Engineer: The target is an S1 motif domain-containing protein from Actinomycetes: MSQHKVWQDFLARNSTGSVIDGTVTSVAPFGAFLEVAPGIHALLHASGYTDAPAVGASMPVRILDIDEEKVRLSVAPA

The starting binder is a nanobody, numbered sequentially: DVQLVESGGGLVQPGGSLRLSCAASESDFSLFWMAWYRQGPGEQRELVAVILHRDSKLYADSVKGRFTISRDNAKNMVYLLMSNLRPEDTAVYYCNRVALGPWGQGTQVTVSS

Analyst: Every structure and binding outcome here is a prediction from a modeled interface, not a measurement.

Engineer: The binder's Leu52, in CDR2, rests against target Arg72. Does p.Leu52Phe reduce predicted affinity?

Analyst: Yes, sharply. Phe52 loses Arg72 and only grazes target Phe33, so the larger ring probably fits poorly in these surroundings. The starting design remains the template.

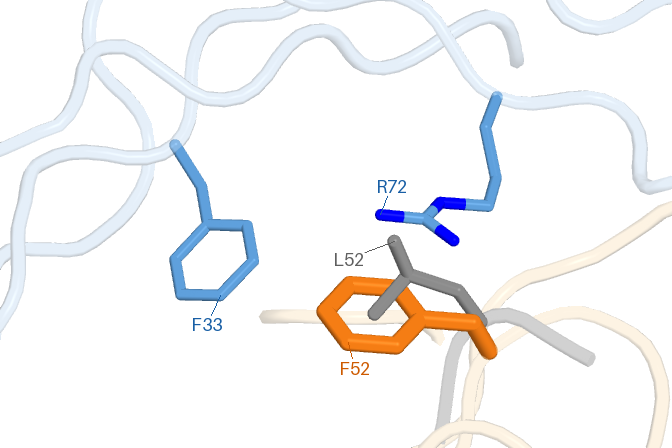
The p.Leu52Phe mutation near target Phe33 and Arg72, with the old side chain gray, the new one orange and target residues blue. Dashes in these pictures mark polar contacts in a single prediction; the text follows the consensus of the predictions, so the two can differ.

Engineer: Leu31, in CDR1, lies against target Gln3, His4 and Trp7. Would ordering p.Leu31Phe give me a better binder?

Analyst: No, an equivalent one by prediction, so the template stays. Phe31 keeps those helix contacts and reaches target Val71. There seems to be room for a ring, but little reward.

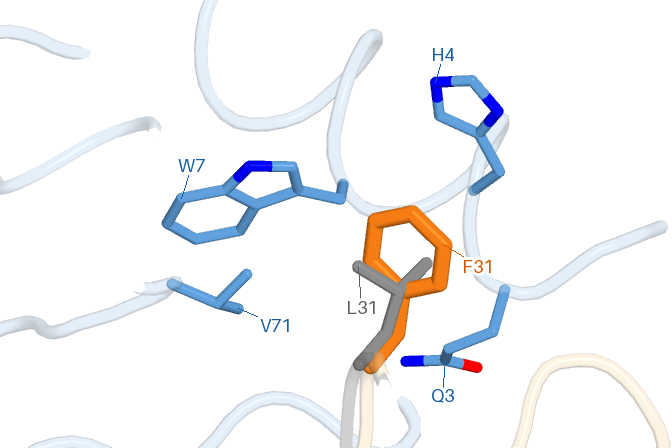
The p.Leu31Phe mutation with target Gln3, His4, Trp7 and Val71.

Engineer: Besides Leu31 on that helix, CDR2's Val50 sits on target Phe30 and Phe33. Would switching to p.Leu31Ala+p.Val50Ile improve our hit?

Analyst: No, it is a large predicted setback, with no reliable binding pose. Alanine may give up helix packing, or isoleucine may crowd the target's rings.

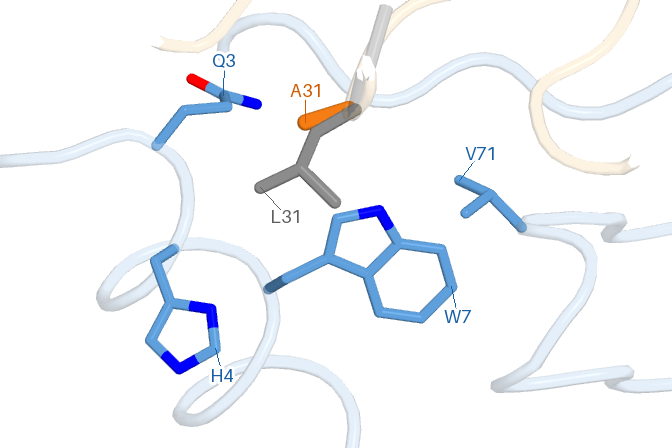
The p.Leu31Ala mutation overlaid on the template's pose, with target Gln3, His4, Trp7 and Val71.

Engineer: In CDR1, Asp28 hydrogen-bonds to target Gln3's backbone, and Phe32 touches target Gln3 and Gly39. Trp33 contacts target Phe33, His41, Ala42, Leu43 and Arg72, and hydrogen-bonds to Val71's backbone. CDR3's Leu100 meets target Glu35 and His41. Is p.Asp28Ser+p.Phe32Thr+p.Trp33Val+p.Leu100Thr beneficial, detrimental or neutral?

Analyst: Strongly detrimental, as modeled, with no dependable pose. Every side chain shrinks, and Trp33, with its broad contacts, is plausibly the costliest loss.

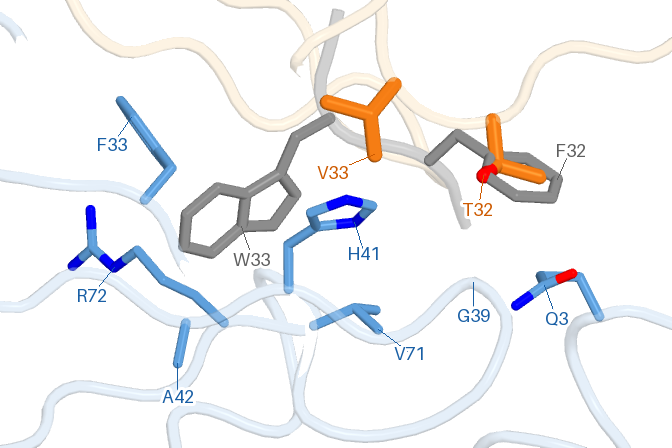
The p.Trp33Val and p.Phe32Thr mutations with target Gln3, Phe33, Gly39, His41, Val71 and Arg72.

Engineer: Take Trp33 again, along with CDR3's Arg97, which only brushes target His41. Does p.Trp33Gln+p.Arg97Ser bind more tightly or more loosely?

Analyst: Far more loosely, by prediction, and its placement is uncertain. Glutamine can hydrogen-bond but lacks tryptophan's broad, flat surface. I suspect that loss, though Arg97 changes too.

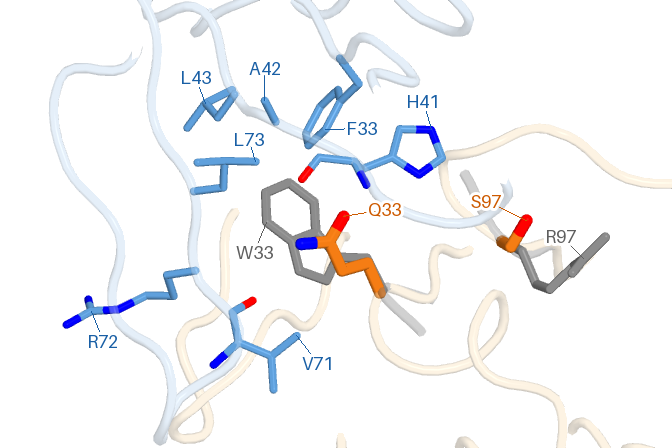
The p.Trp33Gln and p.Arg97Ser mutations overlaid on the template's pose, with target Phe33, His41, Leu43 and Arg72.

Engineer: Tyr59, in CDR2, hardly reaches target Phe30. Does p.Tyr59Val reduce affinity?

Analyst: No, it raises predicted affinity, and this mutant becomes the template. Val59 is just as marginal to Phe30, so the contacts don't explain the gain.

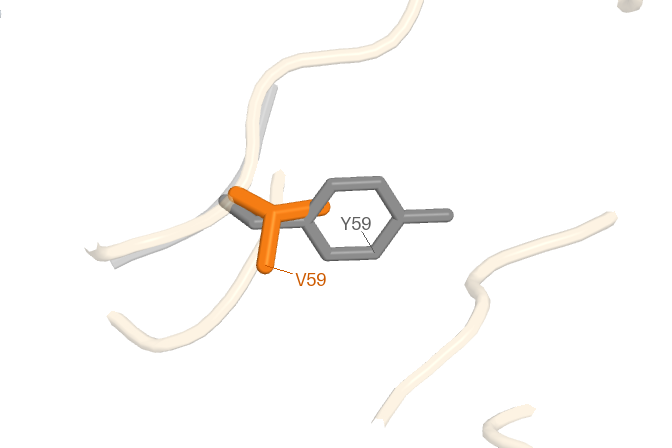
The p.Tyr59Val mutation, with no target residue close enough to draw.

Engineer: Asp28 holds target Gln3, Trp33 lies against the target's strands, Val50 meets target Phe30 and Phe33, and CDR3's Ala99 touches target Thr25. Would p.Asp28Glu+p.Trp33Thr+p.Val50Ile+p.Ala99Leu give me a better binder?

Analyst: No, a much worse one in the prediction, without a credible pose. Threonine probably cannot fill tryptophan's place, though the other, larger substitutions could also crowd the interface.

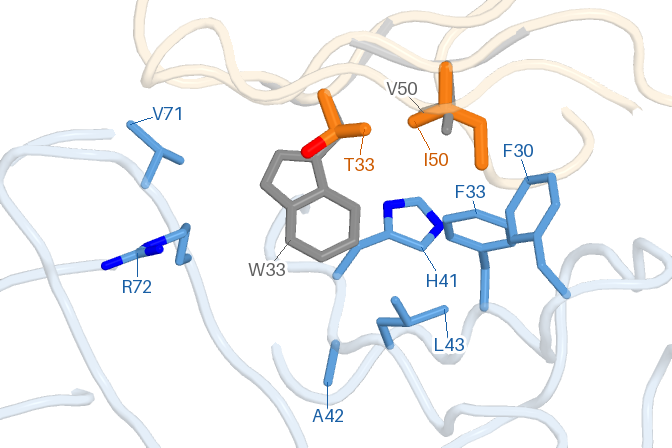
The p.Trp33Thr and p.Val50Ile mutations overlaid on the template's pose, with target Phe30, Phe33, His41 and Arg72.

Engineer: Arg97 skims target His41, while Leu100 contacts target Glu35 and His41. Would p.Arg97Tyr+p.Leu100Glu improve our hit?

Analyst: No, a major setback is predicted, and no pose is convincing. Removing a positive charge and adding a negative one near target Glu35 may create repulsion.

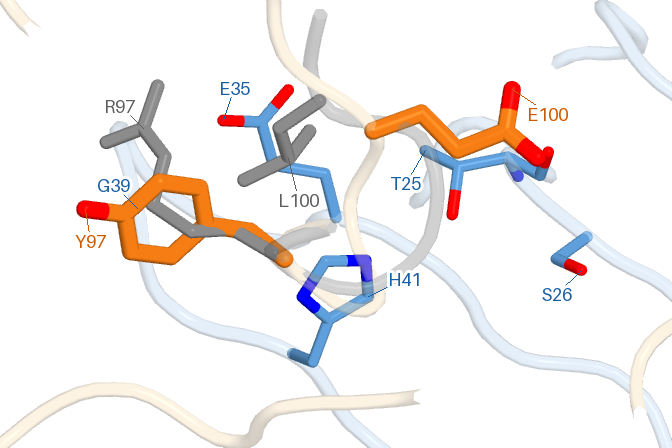
The p.Leu100Glu and p.Arg97Tyr mutations overlaid on the template's pose, with target Thr25, Glu35 and His41.

Engineer: CDR2's His53 leans on target Lys70, and Ala99 on target Thr25. How would you label p.His53Ser+p.Ala99Gly?

Analyst: Beneficial, as predicted, making it the new template. Ser53 hydrogen-bonds to Lys70's backbone. Gly99 nearly leaves Thr25, which the binder's Leu100 now reaches. Smaller residues may let both loops settle closer, but I can't divide the credit.

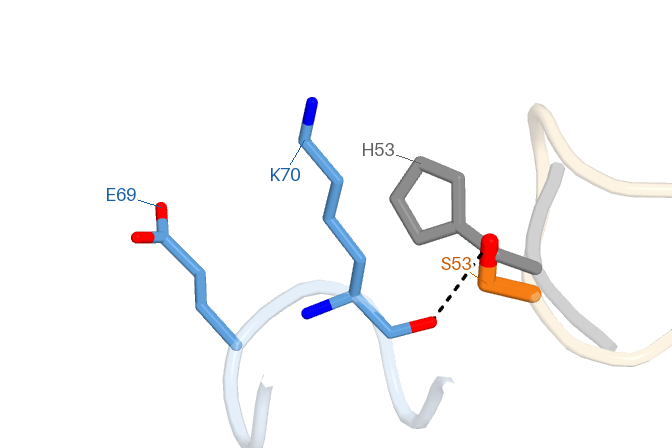
The p.His53Ser mutation with target Glu69 and Lys70.

Engineer: Leu31 sits on the target's first helix, Leu52 now grazes target Lys70 and Val71, and CDR2's Ser56 has no stable partner. Leu100 touches target Thr25, Glu35 and His41. Is p.Leu31Phe+p.Leu52Phe+p.Ser56Asp+p.Leu100Val tighter or looser?

Analyst: Tighter in the model, so all four mutations join the template. Asp56 forms salt bridges with target Lys70 and Arg72, Phe52 lies on Arg72, and Phe31 adds target Val71. Val100 leaves target Glu35, which pairs with the binder's Arg97. Ser53 trades its hydrogen bond for contact with Val71, and the binder's Arg54 meets Lys70. Charge pairing plausibly helps, though no mutation is isolated. Phe52 hurt earlier, so its effect seems to depend on its neighbors.

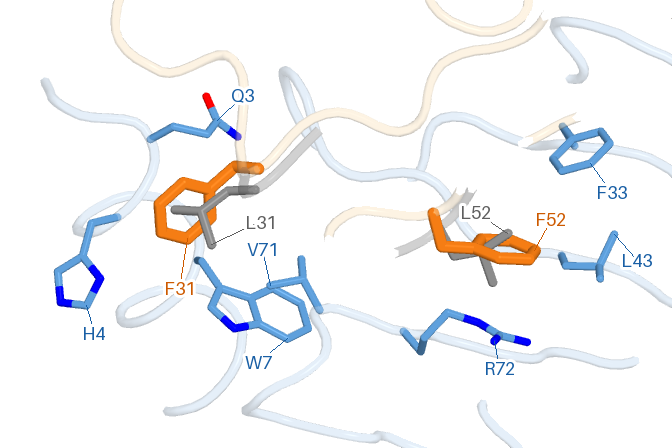
The p.Leu31Phe and p.Leu52Phe mutations with target Gln3, His4, Trp7, Val71 and Arg72.

Engineer: Ser53 touches target Val71, Asp56 has those salt bridges, CDR2's Leu58 covers target Phe30, and Val100 meets target Thr25 and His41. Does p.Ser53Thr+p.Asp56Asn+p.Leu58Tyr+p.Val100Ile reduce affinity?

Analyst: Yes, predicted affinity falls. Thr53 hydrogen-bonds to target Lys70's backbone, Tyr58 adds target Pro29, and Ile100 reaches target Glu35. But neutral Asn56 loses the salt bridges, the binder's framework Leu47 leaves target Phe30 and Phe33, and Val50 leaves Phe30. Those losses probably outweigh the gains.

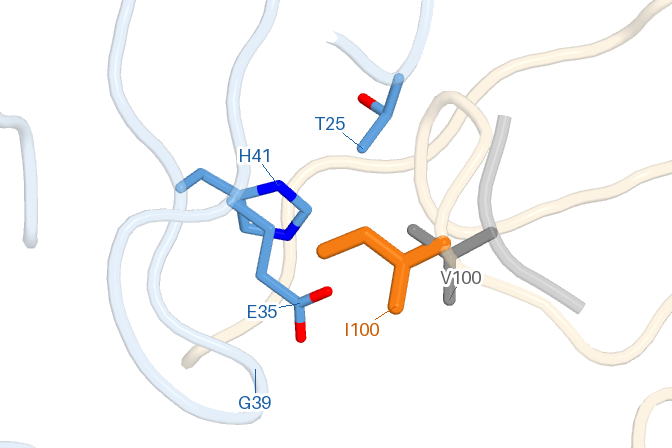
The p.Val100Ile mutation with target Thr25, Glu35, Gly39 and His41.

Engineer: Trp33 still spans target Phe33, His41, Ala42, Leu43 and Arg72, with its hydrogen bond to Val71. Would p.Trp33Met alone give me a better binder?

Analyst: No, a worse one is expected. Met33 keeps only Phe33 and His41, and the binder's Arg97 loses its salt bridge. Hydrophobicity alone seems insufficient without the indole's breadth and hydrogen bond.

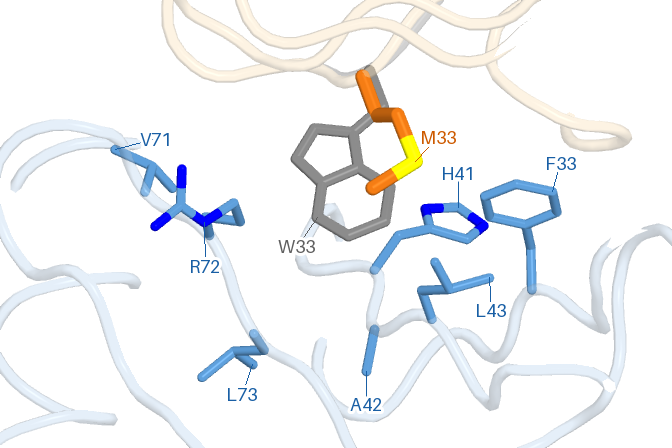
The p.Trp33Met mutation with target Phe33, His41, Ala42, Leu43, Val71 and Arg72.

Engineer: Phe31 nestles against target Gln3, His4, Trp7 and Val71. Would p.Phe31Tyr improve our hit?

Analyst: No, the predicted change is lateral, and Phe31 stays. Tyr31 keeps those contacts and hydrogen-bonds to His4, a bond that may merely replace one with water.

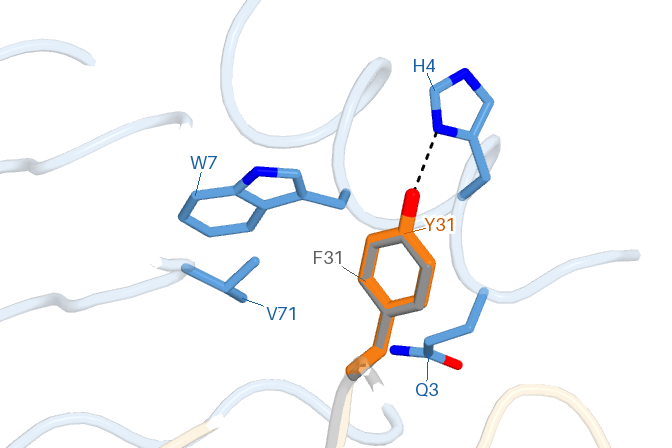
The p.Phe31Tyr mutation with target Gln3, His4, Trp7 and Val71.

Engineer: Phe52 rests on target Arg72. Which label fits p.Phe52Glu?

Analyst: Severely detrimental, by prediction. Glu52 stays on Arg72 and forms a salt bridge with it, but the binder's Val50 loses target Phe30. Framework Tyr37 gains packing against target Ser26. Burying a charge near the binder's Asp56 may cost more than the bridge returns.

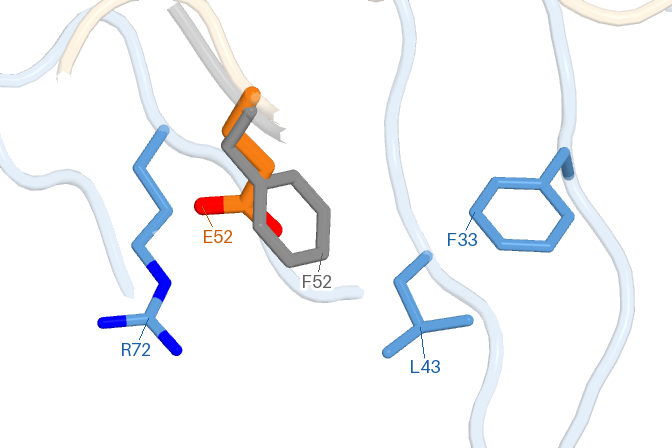
The p.Phe52Glu mutation with target Phe33, Leu43 and Arg72.

Engineer: Phe31 sits on the target helix, while Ser53, Arg54 and Leu58 touch target Val71, Lys70 and Phe30, respectively. Is p.Phe31Thr+p.Ser53Thr+p.Arg54Trp+p.Leu58Tyr tighter or looser?

Analyst: Much looser, the prediction says. Thr53 hydrogen-bonds to the backbone of target Lys70 and Val71, Trp54 adds target Arg72, and Tyr58 adds target Pro29. However, Thr31 loses target Trp7, the binder's Asp28 releases target Gln3, and Leu47 leaves Phe30. The binder may be shifting away from the helix.

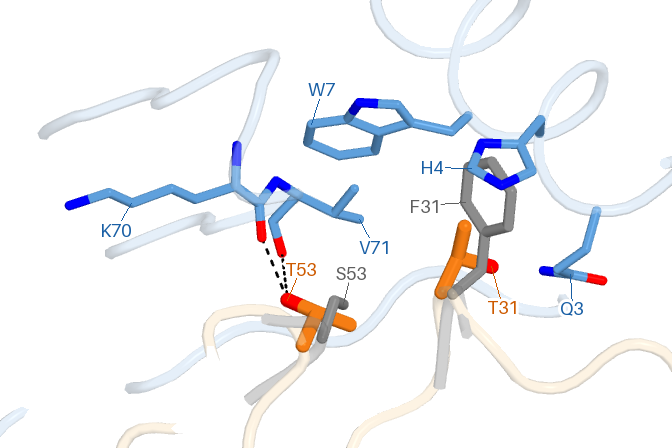
The p.Phe31Thr and p.Ser53Thr mutations with target Gln3, His4, Trp7, Lys70 and Val71.

Engineer: Alongside Phe31 on the helix, CDR3's Val98 contacts target Phe33 and His41, and its backbone hydrogen-bonds to target Thr25. Does p.Phe31Ser+p.Val98Tyr reduce affinity?

Analyst: Yes, greatly in the model, leaving no trustworthy pose. Serine likely sacrifices helix packing, and tyrosine may overfill valine's space. Either could be responsible.

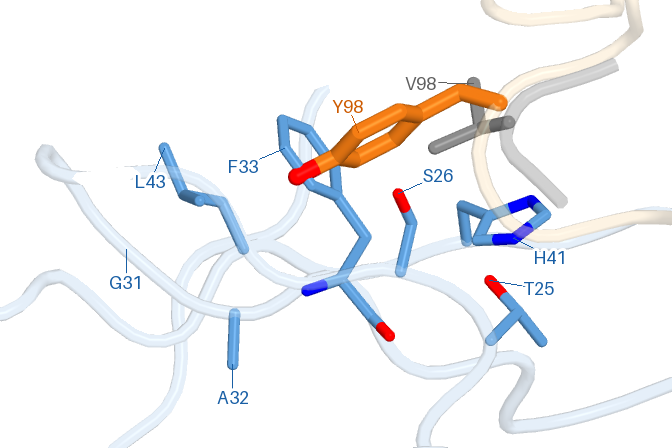
The p.Val98Tyr mutation overlaid on the template's pose, with target Thr25, Ser26, Phe33 and His41.

Engineer: Ser53 touches target Val71, and Arg97 pairs with target Glu35. Would p.Ser53Ala+p.Arg97Ser give me a better binder?

Analyst: No, a comparable one is predicted, so the template stands. Ala53 keeps Val71, and Ser97 hydrogen-bonds to target His41. Both the Ser53 hydroxyl and the salt bridge appear replaceable, at least together.

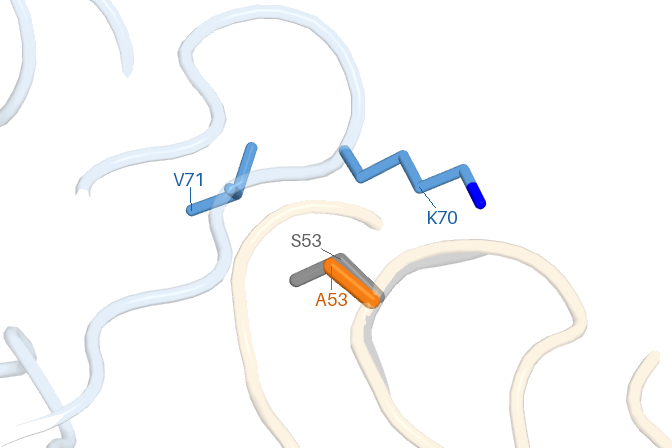
The p.Ser53Ala mutation with target Lys70 and Val71.

Engineer: Asp28 hydrogen-bonds to target Gln3's backbone, and Arg54 lies along target Lys70. Would p.Asp28His+p.Arg54Tyr improve our hit?

Analyst: No, it is a predicted setback. His28 touches target Ser2 and Gln3 without the hydrogen bond, while Tyr54 keeps Lys70. The lost bond is a plausible cause, though not isolated.

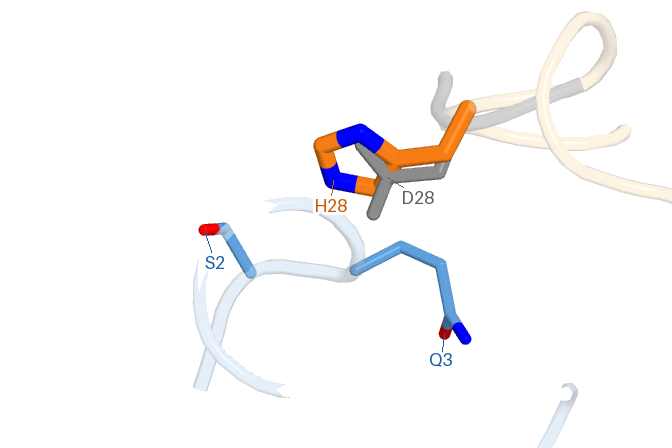
The p.Asp28His mutation with target Ser2 and Gln3.

Engineer: Gly99 only skims target Thr25. Is p.Gly99Ser beneficial, detrimental or neutral?

Analyst: Detrimental, as modeled. Ser99 grazes target Thr25 and Ser26, and the binder's Ala60 meets target Pro29, but Arg97 loses its salt bridge. Since that bridge seems replaceable, the cause may instead be a CDR3 shape that suits glycine.

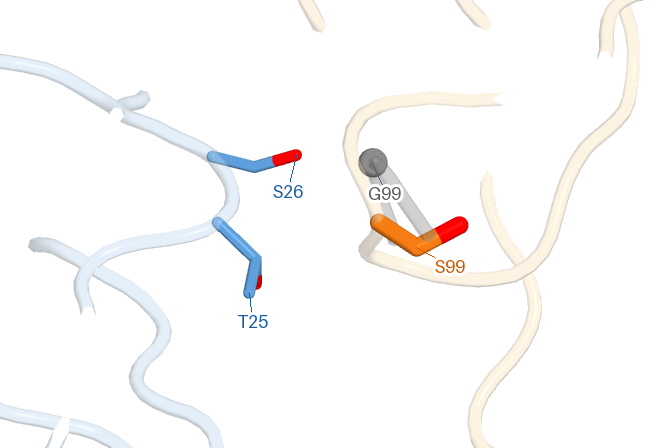
The p.Gly99Ser mutation with target Thr25 and Ser26.

Engineer: Which design is best overall?

Analyst: The current template, carrying p.Leu31Phe+p.Leu52Phe+p.His53Ser+p.Ser56Asp+p.Tyr59Val+p.Ala99Gly+p.Leu100Val. It has a confidently modeled interface and is predicted to bind far better than the start: DVQLVESGGGLVQPGGSLRLSCAASESDFSFFWMAWYRQGPGEQRELVAVIFSRDDKLVADSVKGRFTISRDNAKNMVYLLMSNLRPEDTAVYYCNRVGVGPWGQGTQVTVSS

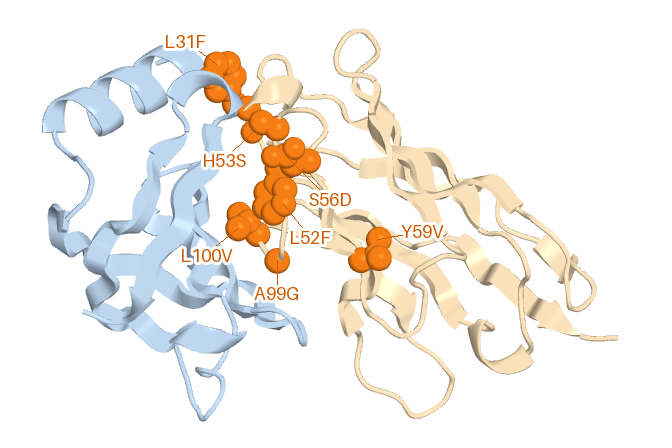
The whole final complex, with the target pale blue, the binder pale orange and side chains that differ from the start as orange spheres.

Engineer: What does this target want from a binder?

Analyst: The predictions favor Trp33 at the center, spanning the target's strands and hydrogen-bonding to its Val71 backbone. They favor leucine or an aromatic at binder position 31 against the helix, with Asp28 holding target Gln3 and Phe32 alongside. Binder Leu47, Val50 and Leu58 provide hydrophobic cover around target Phe30 and Phe33, and Tyr37 hydrogen-bonds to target Ser26.

Near target Lys70 and Arg72, the favored binder combination is acidic Asp56, a small residue at 53 and Phe52, whose value depends on context. In CDR3, compact Val98, Gly99 and Val100 suit the surface around target Thr25 and His41, while position 97 has some latitude. Val59 helps for reasons the contacts don't reveal.

The predictions argue against replacing Trp33, or putting glutamate at 52 or serine at 99. Less certainly, since these come only in combinations, they disfavor small residues at 31, bulk at 98 and acid at 100. An added hydrogen bond or salt bridge is no guarantee of gain, especially when existing packing is lost.